User: The target is large ribosomal subunit protein bL17: MRHRIAHRKLNMPVSHRKALLKSLACSLFINKRIKTSLARAKEAQKIIERIITISKKDDTASRRLAFSYLQSKEAVKALYSEELNPVRERNGGYTRIVKIGPRKGDGAEMAVLELVF

The starting nanobody, numbered sequentially like the target, is: QVQLQESGGGLVQAGGSLRLSCATSTHLSSLSYMAWFRQAPGKEREFVAVLRIEEGSTDYANSVKNRFTISRDNAKNTVYLQMNSLKPEDTAVYYCAAIERLSTSSFNRPKTNWGQGTQVTVSS

Modelled complex:
Amino acid sequence: MRHRIAHRKLNMPVSHRKALLKSLACSLFINKRIKTSLARAKEAQKIIERIITISKKDDTASRRLAFSYLQSKEAVKALYSEELNPVRERNGGYTRIVKIGPRKGDGAEMAVLELVF
Amino acid sequence: QVQLQESGGGLVQAGGSLRLSCATSTHLSSLSYMAWFRQAPGKEREFVAVLRIEEGSTDYANSVKNRFTISRDNAKNTVYLQMNSLKPEDTAVYYCAAIERLSTSSFNRPKTNWGQGTQVTVSS
């Protein structure tokens, strides 16, 4: 008897995953920290640190490339702001993930993803 | 709210030295970093140096590397910028900036605290 539901490995279609990661990245640059699942934090961290690396050179080309990832003027403005300058000045280690335990309901492992100043 | 007060600016000849001070109203341990920025007339404010409080690491703008040194005195809740080999292009108002440490129990957006600035003028 076959009644197993096939589950996607990341629990969502590719297009939804891209939209989610973009939203998380925008929120991080605007708010400096976000609370999400550990799995989502780890996935978002990869793209976020690439975007920070792009931003280390502040010119028209780098801002346009950062916008292509973020699709948000507010997030790009935050990324290049004086507030985030200490983050951009690092040589790696731009973000950290702090585990905060399972959430109620489904027990998903939750984390804080934050910029390191 | 953290209050910052710069001092030590002045007029100096090219090649000379000055030391800037930034006193804070709070313990340094409550801050994530302290940094120096500068603004010349008609220009945007630009990064100069940062001291990260917990890890003790520092970074500098390329234009000031090996000439400027940021340091701290925890007992006085003060951060310093030692400026050596000064050039006319270092002429600016120098601002101290800081952000309070984030905590896991608060998701308030961190806010940069700025001092009022101190004028540094380097004559040729």

Every structure and binding effect here is predicted by a model, not measured.

What does L31F+S106T do?

Expert: The binder's L31, in CDR1, has no steady target contact, while S106, in CDR3, hydrogen-bonds through its backbone to target R33. Predicted binding is improved, making this the reference. T106 only grazes R33, but binder S32 now meets target F117, and binder Y33 hydrogen-bonds to the target's E83 backbone. The benefit may therefore be indirect.

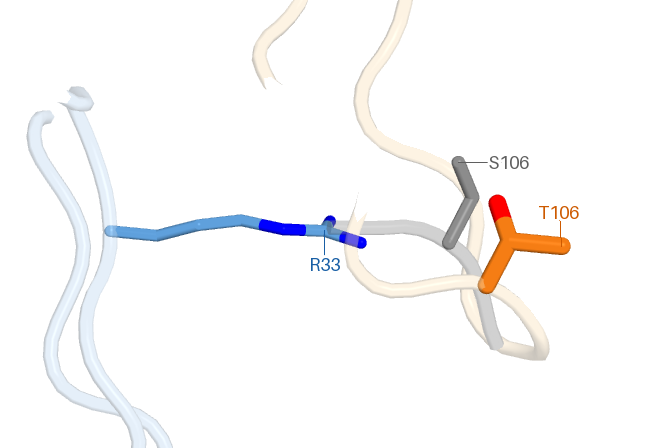
S106T beside target R33, with the old side chain gray, the new one orange and target residues blue. In every panel, a dashed line is a polar contact in that particular model; only those that persist from model to model count as bonds in the text.

User: What about I99R+T106G?

Expert: In CDR3, I99 rests against target K32, E83 and F117, and T106 brushes R33. The variant ranks far lower. The model cannot place it confidently, so no contacts explain the drop.

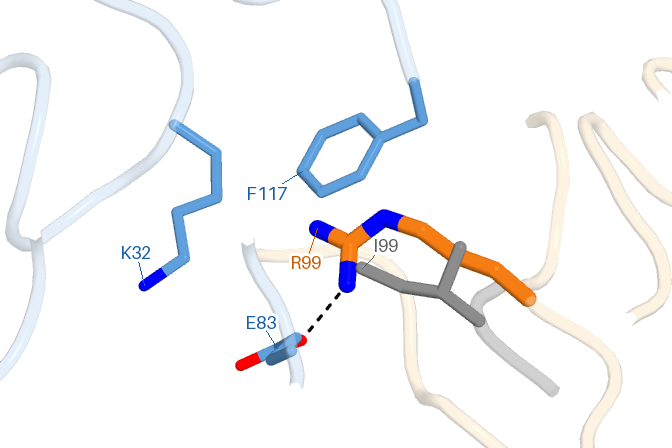
I99R with target K32, E83 and F117.

User: And Y33I+F107D?

Expert: CDR1's Y33 bonds to the target's E83 backbone and touches P86 and F117; CDR3's F107 lies against target R33, I34, K35 and V112. Predicted binding is greatly reduced. I33 keeps the packing without the hydrogen bond, while D107 trades its packing for a salt bridge to K35, apparently too little compensation.

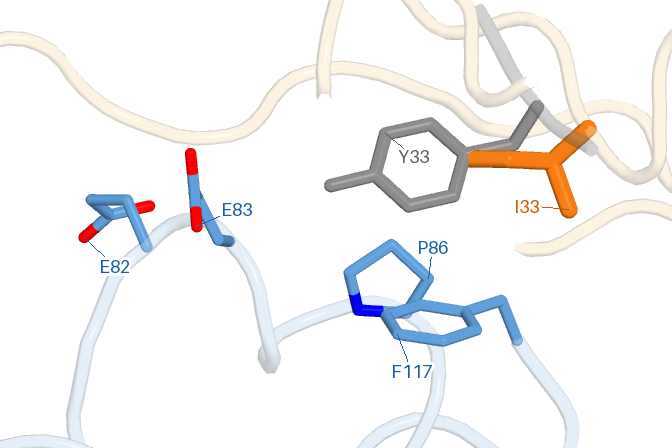
Y33I with target E82, E83, P86 and F117.

User: How does S32L+S103W+T106Q fare?

Expert: S32, in CDR1, touches target F117. In CDR3, S103 makes a backbone hydrogen bond to target R33, which T106 skims. This design is much less likely to bind, by the model, and has no reliable placement. Three larger side chains may crowd the interface.

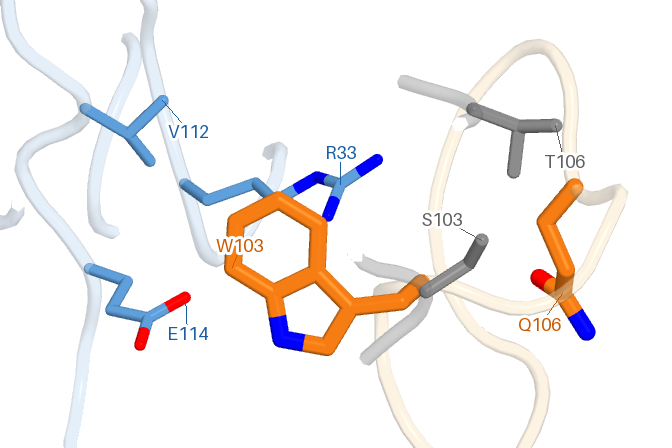
S103W+T106Q with target R33, V112 and E114.

User: What happens with S32R+S103Y?

Expert: These replace the same serines, which meet target F117 and R33. The pair is computed to be highly unfavorable. No dependable complex emerges, and added bulk is again a possible cause.

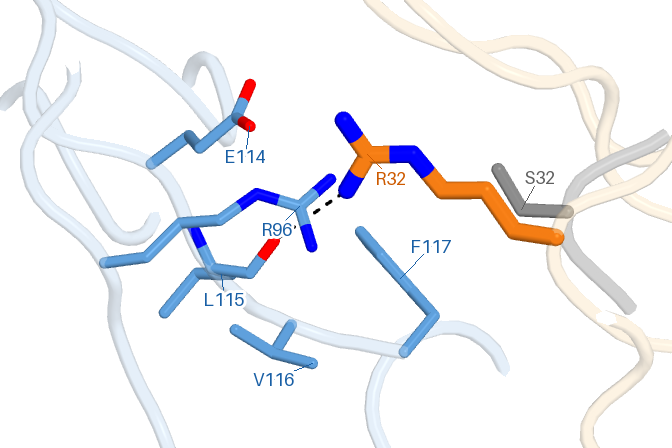
S32R with target R96 and E114 through F117.

User: And I99R+L102S+F107L?

Expert: All lie in CDR3: I99 touches target K32, E83 and F117, L102 touches R33 and E114, and F107 covers the patch around I34. The design ranks far lower, with its position uncertain. Shrinking two hydrophobic side chains may remove useful packing.

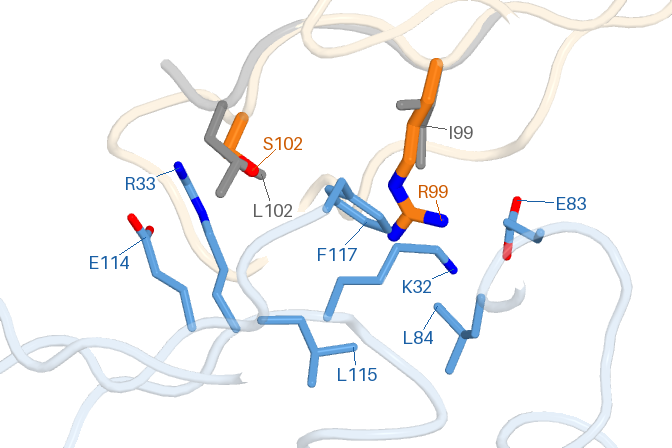
I99R+L102S laid onto the reference pose, near target K32, R33, E83, E114 and F117.

User: What comes of E55S+F107E+R109V?

Expert: CDR2's E55 forms a salt bridge with target R90; in CDR3, F107 covers the target's I34 patch and R109 touches its N31. Predicted binding is sharply reduced, and the model settles on no clear arrangement. Losing an ion pair and an aromatic ring together could be responsible.

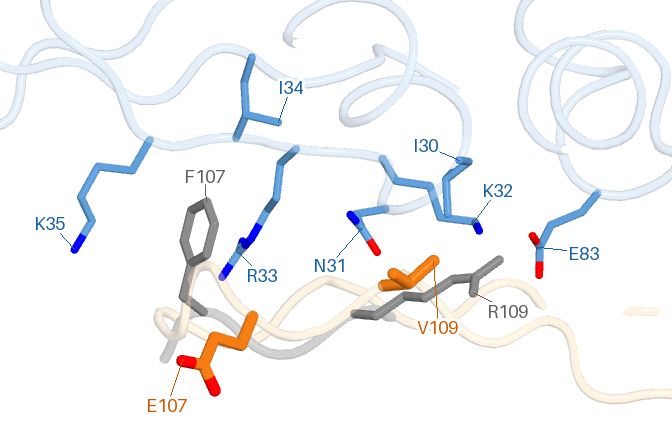
F107E+R109V laid onto the reference pose, near target I30 through K35 and E83.

User: How about S103F+R109L?

Expert: S103 bonds through its backbone to target R33, and R109 leans on target N31. By the model, binding becomes far less likely. Without a trustworthy structure, the cause stays open.

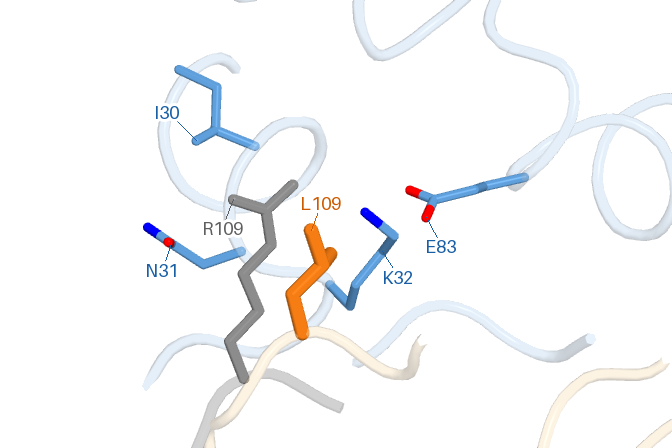
R109L with target I30, N31, K32 and E83.

User: What does I99R+T112V do?

Expert: I99 sits against target K32, E83 and F117, while T112, also in CDR3, touches and hydrogen-bonds to E83. The variant ranks higher and becomes the reference. R99 contacts F117 and forms a salt bridge with E83, which V112 still touches. Arginine plausibly replaces threonine as that carboxylate's polar partner. Since I99R also appears in two losing rounds, its value seems to depend on the accompanying substitutions.

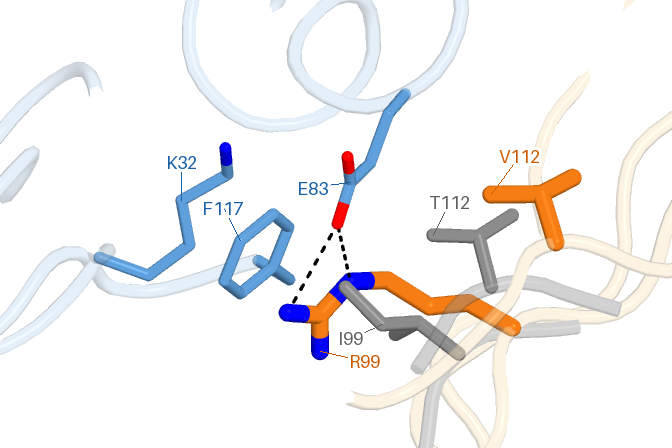
I99R+T112V with target K32, E83 and F117.

User: And Y33K+R99L?

Expert: Y33 bonds to the target's E83 backbone and lies on P86 and F117; R99 pairs with E83's charge. The combination is computed to be very unfavorable. It yields no convincing complex, perhaps because both polar links to E83 are disrupted.

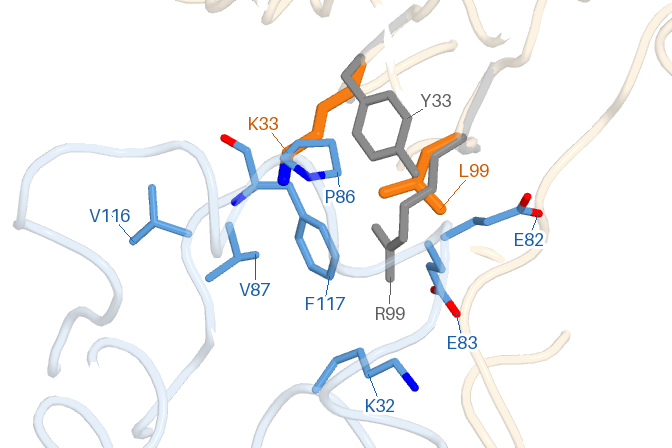
Y33K+R99L laid onto the reference pose, near target residues including E83, P86 and F117.

User: What about L28I+T104R+T106G?

Expert: In the reference, neither CDR1's L28 nor CDR3's T104 and T106 contact the target steadily. Predicted binding is improved, and all three carry forward into the new reference. I28 and R104 make no lasting contact, and G106 merely grazes target R33, so contacts do not explain the gain.

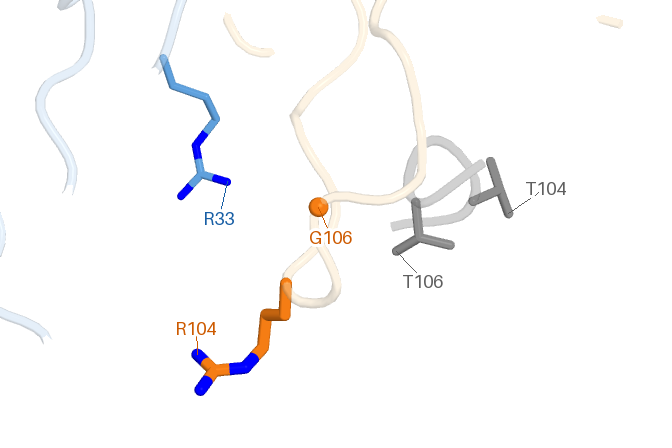
T104R+T106G near target R33, with the old binder laid onto the new pose.

User: How does T58A+R99V+G106S fare?

Expert: T58, in CDR2, has no stable contact; R99 engages target E83 and F117, and G106 brushes R33. This design ranks far lower. Neither A58 nor V99 holds the target, although binder S103, R104 and S106 gain backbone hydrogen bonds to R33. Losing the salt bridge probably contributes, and the added bonds do not rescue the design.

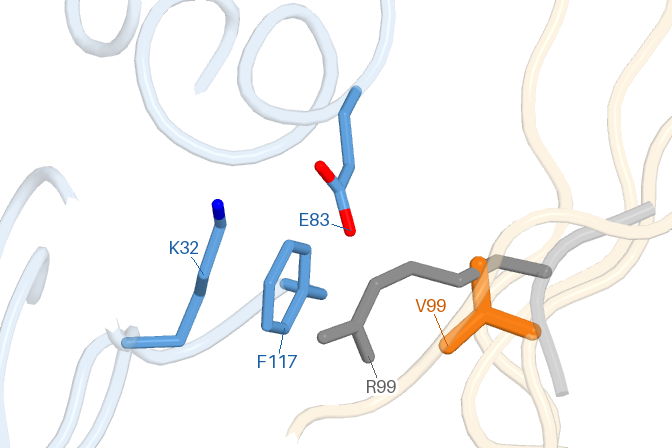
R99V with target K32, E83 and F117.

User: And D59E+G106S?

Expert: CDR2's D59 rests on target E89, and G106 skims target R33. Predicted binding is reduced. E59 keeps its contact and S106 gains a backbone bond to R33, but binder R52 loses its hydrogen bond to the target's F117 backbone, which may matter more.

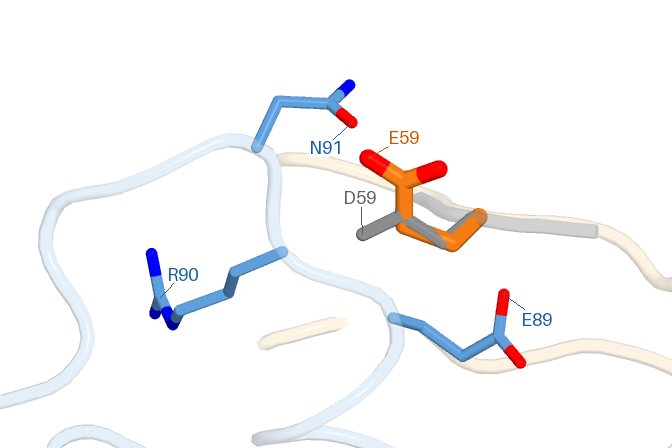
D59E with target E89, R90 and N91.

User: What happens with V50G+R99Y?

Expert: V50, in CDR2, touches target P86, while R99 holds target E83 and F117. The model finds binding much less likely and offers no firm placement. Glycine has no side chain to pack and tyrosine has no positive charge, so either could contribute.

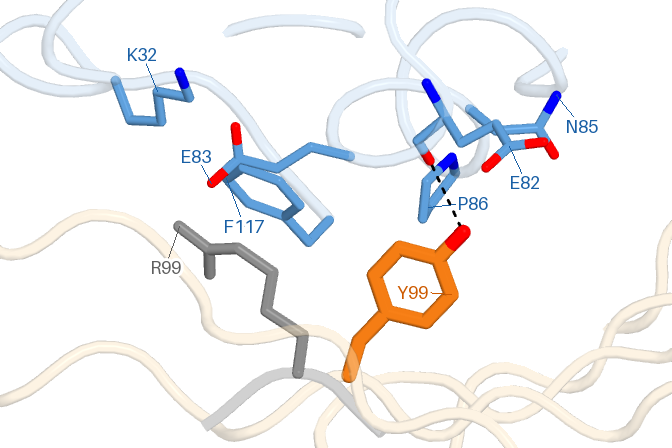
R99Y with target K32, E82, E83, N85, P86 and F117.

User: And R52V+R99Y?

Expert: CDR2's R52 hydrogen-bonds to the target backbone at P86 and F117 and lies against R90 despite their like charges; R99 pairs with target E83. Predicted binding is greatly reduced, leaving the complex poorly defined. Neither replacement can reproduce arginine's polar contacts, which is a likely reason.

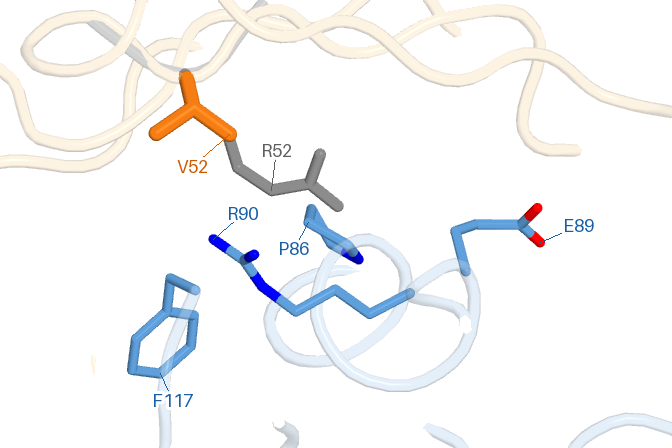
R52V laid onto the reference pose, near target P86, E89, R90 and F117.

User: What does S32R+P110I do?

Expert: S32 lightly touches target F117, and CDR3's P110 grazes target E83. The variant ranks far lower and cannot be placed reliably. Crowding at position 32 would fit the earlier rounds, though removing proline may also loosen CDR3.

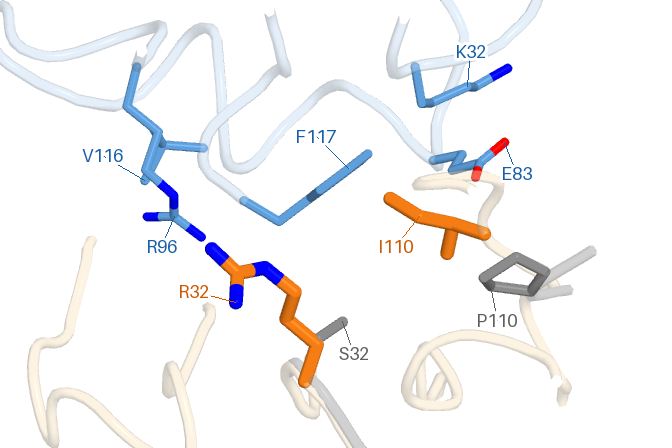
S32R+P110I laid onto the reference pose, near target K32, E83, R96, V116 and F117.

User: Which design is best overall?

Expert: The reference from round 11 is best, ranking far higher than the start. It carries L28I+L31F+I99R+T104R+S106G+T112V, and its interface is predicted with confidence.

Its sequence is: QVQLQESGGGLVQAGGSLRLSCATSTHISSFSYMAWFRQAPGKEREFVAVLRIEEGSTDYANSVKNRFTISRDNAKNTVYLQMNSLKPEDTAVYYCAARERLSRSGFNRPKVNWGQGTQVTVSS

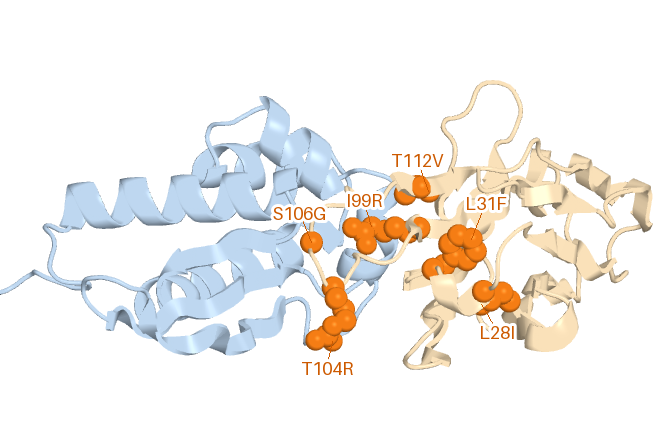
The whole final complex, with the target pale blue, the binder pale orange and side chains that differ from the start as orange spheres.

User: What does this target want from a binder?

Expert: The predictions favor a grip on the target's helical residues from E82 to E89, plus R90 and F117. Target E83 takes a salt bridge from binder R99, a backbone hydrogen bond from Y33 and nonpolar packing from V112. In CDR2, R52 donates hydrogen bonds to the target backbone, acidic E55 pairs with target R90, and V50 and D59 meet target P86 and E89. From the framework, aromatic F37 and W114 and basic R45 surround target E82, while F47 covers target N85 and E89; these positions are untested.

The predictions disfavor bulky residues at binder positions 32 and 103, removing the polar contacts of Y33, R52 or R99, and trading those contacts for backbone bonds to target R33. Every variant replacing binder F107 also ranks far lower, although it makes no steady contact in the final complex. Each round combines substitutions, so all these single-position preferences remain inferences.